# Refining an antibody against a bacterial quinol monooxygenase

The target is a bacterial quinol monooxygenase. The site is a largely helical surface with an adjoining loop and strand, where hydrophobic side chains lie among acidic ones.

Target sequence: MAEGHLHTLVTLRAQPDRVEELRETLLGLFEATRAEPGSVSYHLWQNREDPTEFTFVEAWRDEDALAAHFETDHIQEALTRMPDLLAADMELRQYDFLA

Starting antibody Fv: VH: EVKLEESGGGLVQPGGSMKLSCAASGFRNQPPLIDWVRQSPEKGLEWVAEIFIGGIPGAIHYAESVKGRFTVSRDDSKSSVYLQMNSLRAEDTGIYYCSGWFNYYWGQGTLVTVSA VL: QVVLTQSPGIMSASPGEKVTITCSASSSVNSIYWFQQKPGTSPKLWIYSTSNLASGVPARFRGSGSGTSYSLTISRMEAEDAATYYCQQRKQPPRTFGGGTKLEIK

A model of the two together, with the target as the first chain:
Amino acid sequence: MAEGHLHTLVTLRAQPDRVEELRETLLGLFEATRAEPGSVSYHLWQNREDPTEFTFVEAWRDEDALAAHFETDHIQEALTRMPDLLAADMELRQYDFLA
Amino acid sequence: EVKLEESGGGLVQPGGSMKLSCAASGFRNQPPLIDWVRQSPEKGLEWVAEIFIGGIPGAIHYAESVKGRFTVSRDDSKSSVYLQMNSLRAEDTGIYYCSGWFNYYWGQGTLVTVSA
Amino acid sequence: QVVLTQSPGIMSASPGEKVTITCSASSSVNSIYWFQQKPGTSPKLWIYSTSNLASGVPARFRGSGSGTSYSLTISRMEAEDAATYYCQQRKQPPRTFGGGTKLEIK
């Protein structure tokens, strides 16, 4: 059920000259992430008014699934690249589904 | 300038306690995880513990050799991580590094000497 | 836990020689991270996820391998490459390091 799942938004902001590289890195996560047992849904949006901003819209089976996600090899590899790509702190927020 | 700074090392007797600090500054973006790694001539680099920071979930993990004696904690408002070390032994002697972004960044290290 | 065994423990190489350092895992890992350390300094990430050179690492370095067998290769040794090299696995905690390979210049 959606109420039993953990919903998260993860926002990443690229350096102005690294937008394409960040996009490719983030898109490269989909196959492996969707194969994780705890992944319920996994989508990426780009801000129309600020193309440097990307937001993952995610649902996980529970908090343990999200924690496991951050420990996977594909996330560790992607995050090792982030010091060279990001302009600002990665933001992760967790949400209750209301409607 | 990106910086991880360890502090709190020094001389301590066996059985004693010590608390190390790791302060993160100058990051364009805060690392999602901080590791503690120690180094001695006998063992080289030895991973000690890890903790996710900045609201990112993740389990806290410890090396078997320190489990039950060391506790890692964080203060997100200060961008800091701590390593509380209790029941110290001679084999805990070494340089203690904090490291961020999955060991992309390393601090300068702080020396811990456990000796009578 | 996964034990990483580096070979050799110490070696010397002349300028221009090809250097190969190996890292063998006690069980399969997905990738290996390599670190360079010079005396009196902190370790530096050198190669991440088996084959990707960290920022600023000279192109003469190469990482390769899979499963339980990994290597770091320098196509032509230079004096500045003299250092100790460590491998690390991050598949599972504890995030173990190898024992190190001390590389000296002749």
């Amino acid at each position: 059920m959606a109420e039993g799942h953990l919903h998260t938004l993860v926002t990443l902001r690229a350096q102005p000259d690294r937008v394409e590289e960040l996009r490719e890195t983030l898109l490269g996560l989909f196959e492996a992430t969707r194969a994780e047992p705890g992944s319920v849904s996994y989508h990426l949006w780009q801000n129309r008014e600020d193309p440097t901003e990307f937001t993952f819209v995610e649902a996980w089976r529970d908090e343990d699934a999200l924690a496991a996600h951050f420990e996977t090899d594909h996330i560790q590899e992607a995050l090792t690249r982030m010091p060279d790509l990001l302009a600002a702190d990665m933001e992760l927020r967790q949400y209750d589904f209301l409607a | 300038e990106v910086k991880l700074e360890e502090s709190g090392g020094g001389l301590v007797q066996p059985g004693g306690s010590m608390k190390l600090s790791c302060a993160a500054s100058g990051f364009r973006n805060q690392p999602p995880l901080i590791d503690w790694v120690r180094q001695s001539p006998e063992k080289g680099l030895e991973w000690v513990a890890e903790i996710f920071i900045g609201g990112i979930p993740g389990a806290i993990h410890y090396a078997e050799s320190v489990k039950g004696r060391f506790t890692v904690s964080r203060d997100d408002s200060k961008s800091s991580v701590y390593l509380q070390m209790n029941s110290l032994r001679a084999e805990d002697t070494g340089i203690y590094y904090c490291s961020g972004w999955f060991n992309y960044y390393w601090g300068q290290g702080t020396l811990v000497t456990v000796s009578a | 836990q996964v034990v990483l065994t580096q070979s050799p423990g110490i070696m010397s190489a002349s300028p221009g020689e090809k250097v190969t350092i190996t890292c063998s895992a006690s069980s399969s890992v997905n990738s290996i991270y390599w670190f360079q350390q010079k005396p009196g300094t902190s370790p530096k990430l050198w190669i991440y996820s088996t084959s990707n050179l960290a920022s600023g690492v000279p192109a003469r370095f190469r990482g390769s391998g899979s499963g339980t067998s990994y290597s770091l290769t320098i196509s032509r040794m230079e004096a500045e490459d003299a250092a100790t090299y460590y491998c690390q696995q991050r598949k599972q905690p504890p995030r173990t390091f190898g024992g190190g390979t001390k590389l000296e210049i002749k």

HC and LC mark the antibody's heavy and light chains, and residues without a chain label belong to the target. Numbering is sequential along each chain. Each design mutates the parent sequence, meaning the best one so far. All structures and binding outcomes here are computed predictions, not measurements.

## Design 1

HC Gly55 to Asn, LC Asn30 to Lys and LC Ser49 to Asn are together expected to reduce affinity. HC Asn55 gains a backbone hydrogen bond to Gln94, but the LC positions lose theirs to Asp73 and Glu77. Those losses may outweigh the gain.

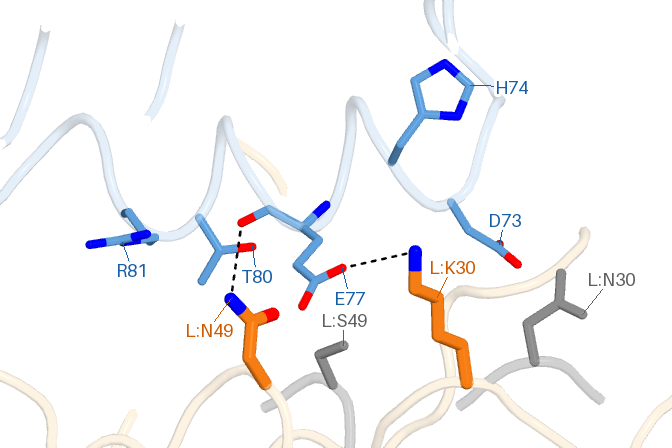
LC Asn30 to Lys and LC Ser49 to Asn near Asp73 and Glu77, with old side chains gray, new ones orange and target residues blue. These views use one predicted model apiece and draw its polar contacts as dashes; the description keeps to bonds found in a majority of the models.

## Design 2

With LC Arg90 to Met and LC Arg95 to Leu, computed binding goes down. In CDR-L3, methionine keeps the backbone hydrogen bond to Gln76 but loses the side-chain one, and leucine gives up marginal contact with Glu71 and Gln76. Removing positive charges probably suits this acidic surface poorly.

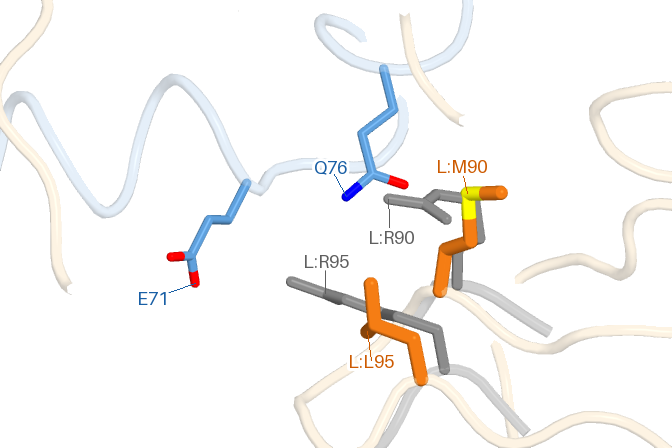
LC Arg90 to Met and LC Arg95 to Leu beside Glu71 and Gln76.

## Design 3

HC Gly58 to Phe with LC Tyr48 to Asp is strongly disfavored by the calculation. In the parent, the glycine grazes Ala67 and the framework tyrosine rests against Thr80 and Arg81. The mutant cannot be placed reliably, so no new contacts explain the result.

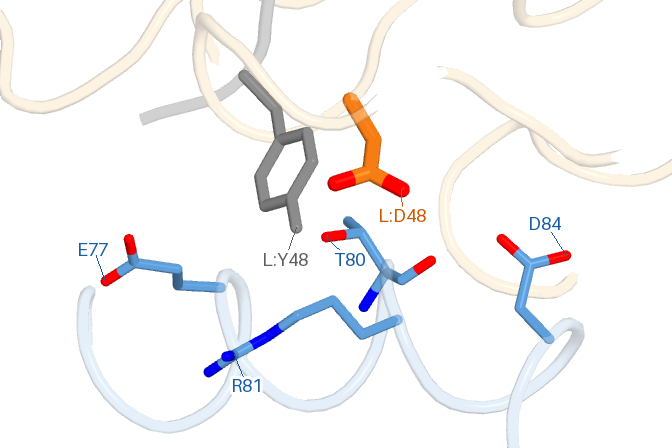
LC Tyr48 to Asp near Glu77, Thr80 and Arg81.

## Design 4

Pairing HC Gly58 to Phe with LC Tyr33 to Ala is predicted to destabilize the complex greatly. The tyrosine only brushes Gln76, Glu77 and Thr80, and the mutant's placement is again uncertain. The shared phenylalanine may be too bulky for CDR-H2, but it is never tested alone.

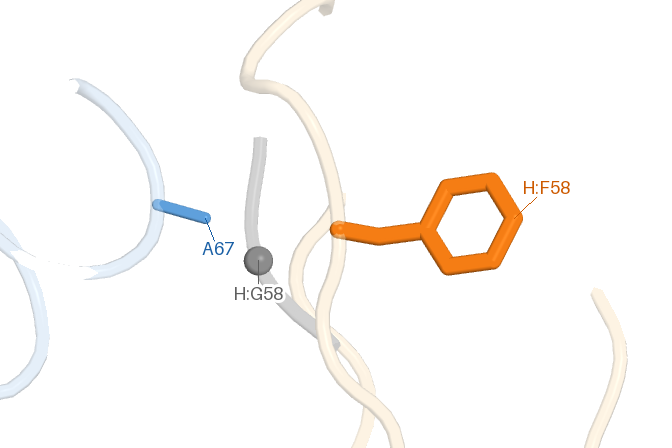
HC Gly58 to Phe beside Ala67.

## Design 5

HC Gly54 to Tyr, HC Gly55 to Leu and HC Pro57 to Ser are expected to enhance affinity, and this design becomes the parent sequence. Where the CDR-H2 glycines offered little contact, tyrosine lies against Phe70, Met90 and Leu92, and leucine covers Leu66 and Ala67. The tyrosine also hydrogen-bonds to the Met90 backbone and, through its own backbone, to Gln94.

HC Ser57 trades proline's contacts with Leu66 and Phe70 for a backbone hydrogen bond to Glu63. The antibody shifts, and HC Asn29 leaves Leu86. Better hydrophobic burial plausibly helps, though no single mutation can take the credit.

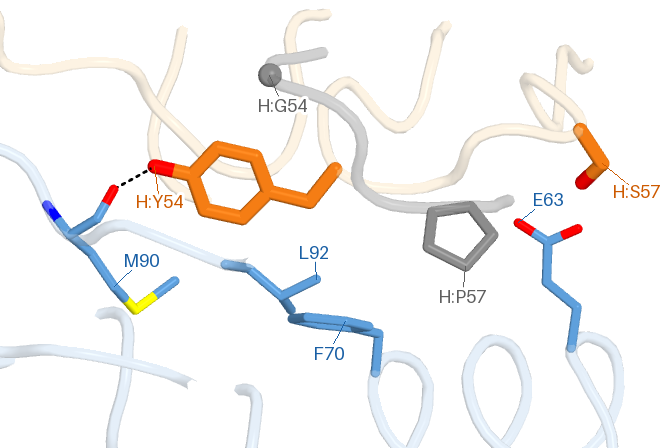
HC Gly54 to Tyr and HC Pro57 to Ser near Glu63, Phe70, Met90 and Leu92, with the old antibody overlaid on the new pose.

## Design 6

The calculation disfavors HC Gln30 to Lys with LC Arg95 to Asn. Lysine turns a faint contact with Asp89 into a closer one with a backbone hydrogen bond. However, LC Arg95 forms a salt bridge with Glu71 in this parent, and losing it is the likely cost.

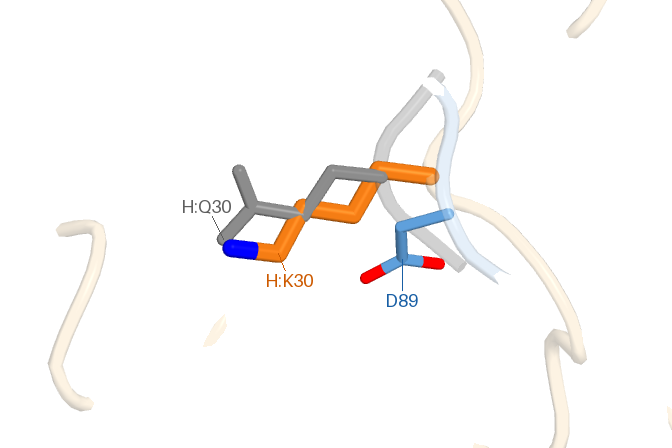
HC Gln30 to Lys beside Asp89.

## Design 7

HC Tyr104 to Pro plus LC Lys91 to Ile lowers computed binding. Proline loses the CDR-H3 tyrosine's contact with Pro83 and hydrogen bond to Asp84. The antibody sits differently, with isoleucine skimming Thr80 and Asp84 where lysine was near Glu71, so the cause is hard to localize.

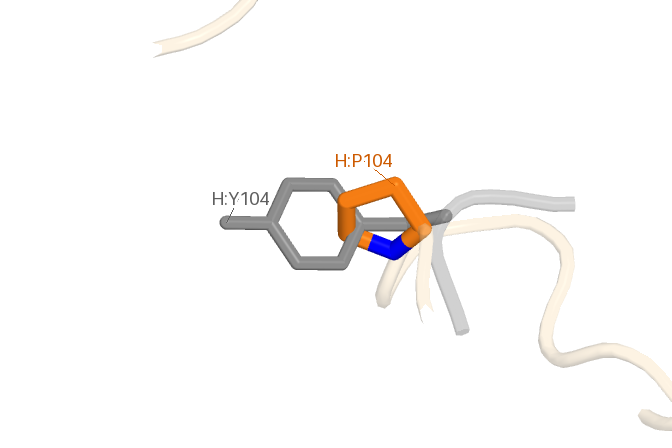
HC Tyr104 to Pro, with the old antibody overlaid on the new pose.

## Design 8

HC Ile56 to Thr and HC Tyr104 to Arg leave predicted affinity about the same, and neither is kept. Threonine exchanges contact with Gln94 for another hydrogen bond to Glu63. Arginine still meets Pro83, bonds to the Thr80 backbone and forms a salt bridge with Asp84, so it seems able to fill tyrosine's role.

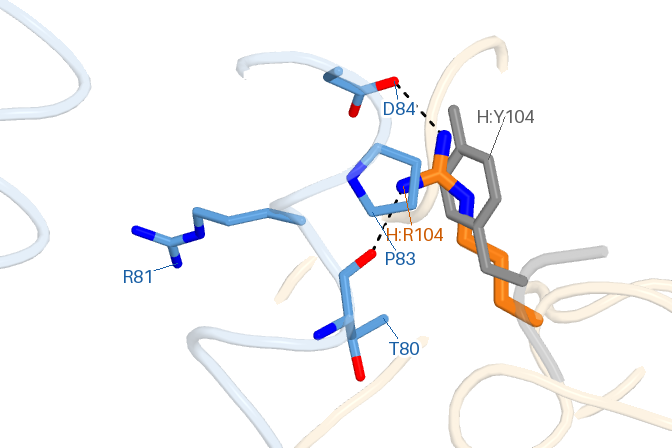
HC Tyr104 to Arg among Thr80, Pro83 and Asp84.

## Design 9

Combining HC Asn29 to Asp with HC Tyr104 to Gly is predicted to destabilize the complex. Aspartate keeps the backbone hydrogen bond to Asp89 but brings like charges together, while glycine abandons Pro83 and Asp84. Either could be responsible.

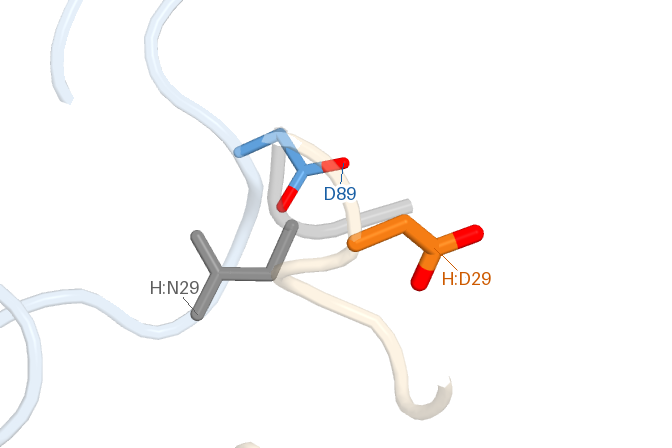
HC Asn29 to Asp beside Asp89.

## Design 10

Computed binding falls with HC Gln30 to Lys, HC Ile56 to Thr and LC Tyr48 to Asn. Lysine finds no lasting partner, and threonine again bonds to Glu63. Asparagine hydrogen-bonds to Thr80, probably a poor substitute for a ring that spans Glu77, Thr80 and Arg81 and bonds to the last.

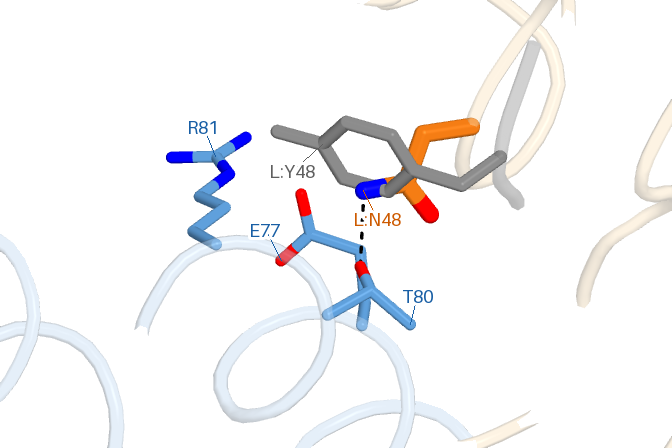
LC Tyr48 to Asn facing Glu77, Thr80 and Arg81.

## Design 11

HC Pro31 to Leu with HC Tyr104 to Phe is expected to reduce affinity. Neither residue at HC position 31 engages the target consistently. Phenylalanine stays against Pro83 but lacks the hydroxyl that bonds to Asp84. That bond appears useful, although replacing the proline could also alter CDR-H1.

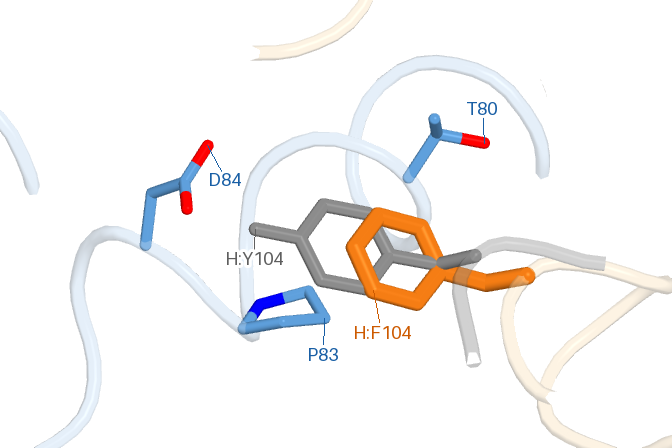
HC Tyr104 to Phe near Pro83 and Asp84.

## Design 12

HC Tyr54 to Ala and HC Trp101 to Met are jointly disfavored by the calculation. Alanine loses all of the tyrosine's contacts, and nearby backbone bonds to Glu63 disappear. Methionine retains Leu79 and Pro83 but misses Met82 and Met90. Large rings probably fill this hydrophobic surface better.

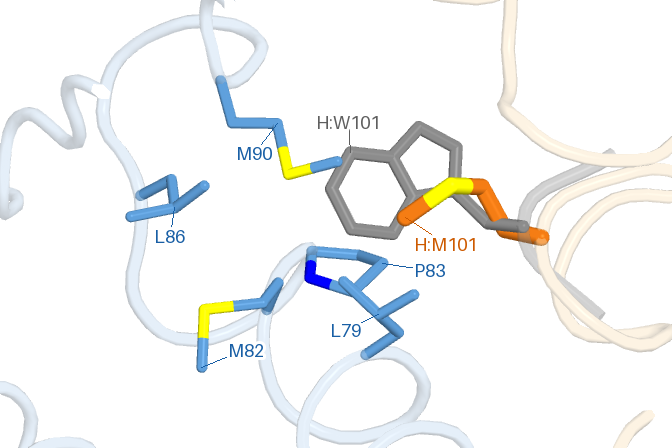
HC Trp101 to Met among Leu79, Met82, Pro83 and Met90.

## Design 13

With HC Arg28 to Met and HC Phe102 to Leu, computed binding goes up, and both enter the parent sequence. In CDR-H1, methionine settles against Leu86 and Ala88, whereas arginine lay against Asp89. Leucine preserves phenylalanine's contacts with Gln76 and Leu79, and neighboring HC Trp101 now reaches Leu86. A better nonpolar fit around Leu86 may explain the gain.

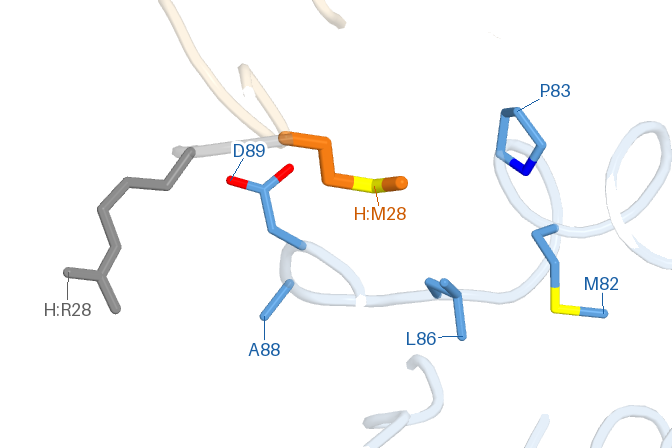
HC Arg28 to Met near Leu86, Ala88 and Asp89.

## Design 14

HC Pro32 to Leu plus LC Tyr48 to Val is expected to reduce affinity sharply. Leucine adds Phe70 to proline's contact with Leu79, but valine keeps only Thr80, losing Glu77 and Arg81. HC contacts with Leu92, Leu86 and Asp84 also lapse, suggesting a disturbance across the interface.

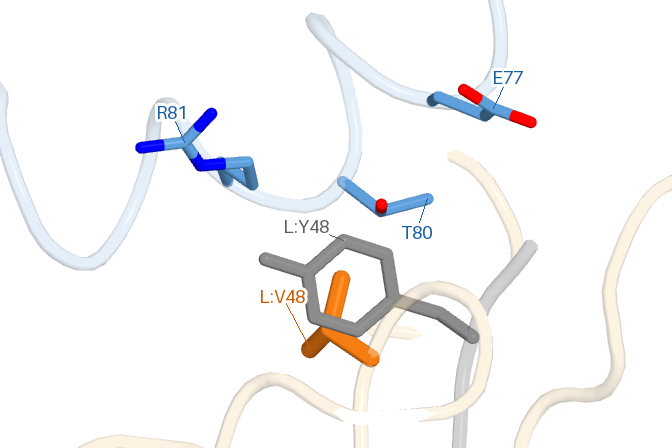
LC Tyr48 to Val beside Glu77, Thr80 and Arg81.

## Design 15

HC Tyr54 to Arg and LC Asn30 to Trp are predicted to destabilize the complex. Arginine keeps none of tyrosine's contacts with Met90, Leu92 and Gln94. Tryptophan leans on Thr72 and Asp73 but forfeits asparagine's hydrogen bond to Asp73. Size alone seems insufficient at these positions.

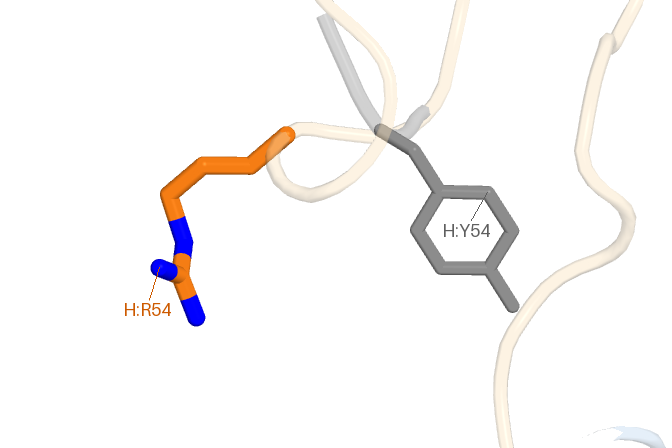
HC Tyr54 to Arg, with the old antibody overlaid on the new pose.

## Design 16

The calculation favors LC Asn30 to Ser with LC Ser31 to Gln, and both are carried forward. In CDR-L1, the new serine preserves the hydrogen bond to Asp73, while glutamine makes fuller contact with that residue than its predecessor. This may outweigh the loss of LC Ser49's hydrogen bond to Glu77.

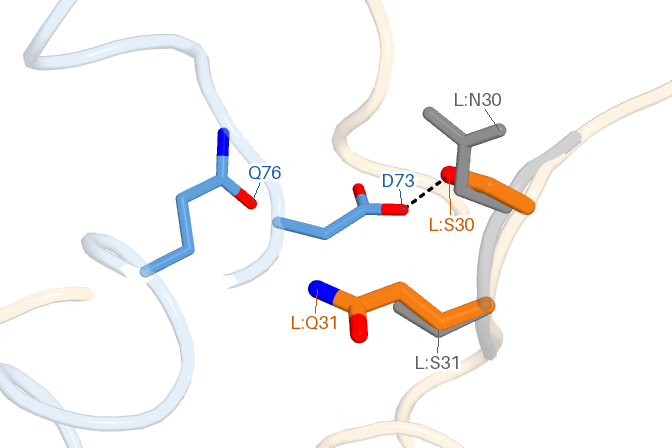
LC Asn30 to Ser and LC Ser31 to Gln near Asp73 and Gln76.

## Design 17

HC Met28 to Arg and HC Leu102 to Phe, which restore the starting residues, send computed binding down. Arginine gains a salt bridge with Glu91, but gives up methionine's contacts with Pro83 and Leu86 and approaches the positively charged Arg13. Phenylalanine meets Gln76 and Leu79 just as leucine does, making arginine the likelier cause.

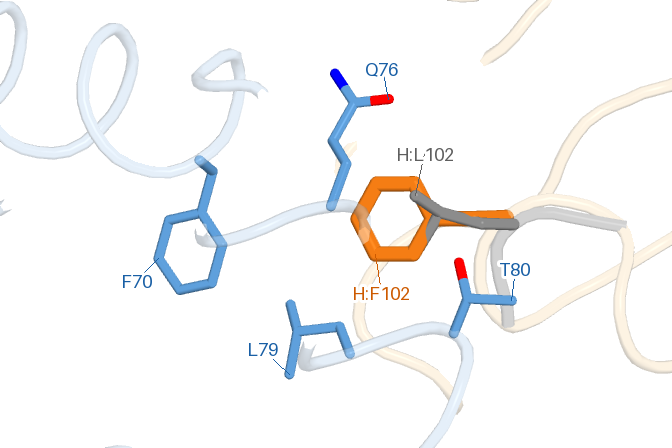
HC Leu102 to Phe near Gln76 and Leu79.

## The resulting antibody

Design 16 is the best overall, with predicted binding far stronger than at the start. It combines HC Tyr54, HC Leu55 and HC Ser57 from design 5, HC Met28 and HC Leu102 from design 13, and its own LC Ser30 and LC Gln31.

Final sequence: VH: EVKLEESGGGLVQPGGSMKLSCAASGFMNQPPLIDWVRQSPEKGLEWVAEIFIYLISGAIHYAESVKGRFTVSRDDSKSSVYLQMNSLRAEDTGIYYCSGWLNYYWGQGTLVTVSA VL: QVVLTQSPGIMSASPGEKVTITCSASSSVSQIYWFQQKPGTSPKLWIYSTSNLASGVPARFRGSGSGTSYSLTISRMEAEDAATYYCQQRKQPPRTFGGGTKLEIK

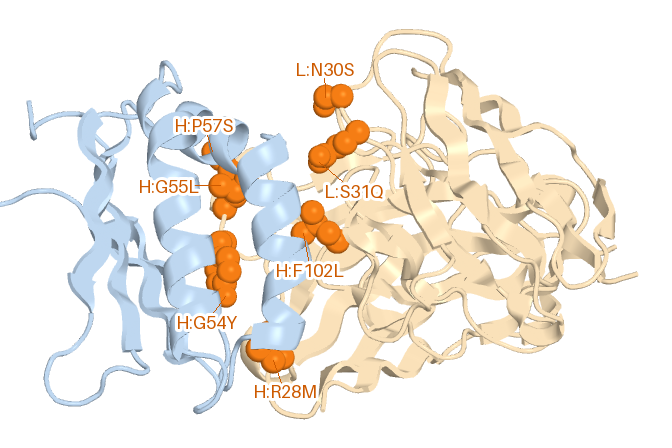
The final complex, with the target pale blue, the antibody pale orange and side chains that differ from the start as orange spheres.

## What this target wants from a binder

Because the mutations come in groups, preferences at single positions are inferences. The predictions favor covering the hydrophobic surface: HC Tyr54 on Met90 and Leu92, HC Leu55 on Leu66, Ala67 and Phe70, HC Trp101 on Leu79 and Met82, and HC Met28 on Pro83 and Leu86.

For the acidic residues, they favor hydrogen-bond donors or positive charges: HC Ser57 for Glu63, LC Arg95 for Glu71, a small polar side chain at LC position 30 for Asp73, and tyrosine or arginine at HC position 104 for Asp84.

The calculation disfavors designs that shrink LC Tyr48, replace HC Tyr54, remove the CDR-L3 arginines or break the polar links to Asp73 and Asp84. It also argues against phenylalanine at HC position 58 and against placing like charges beside Asp89 or Arg13.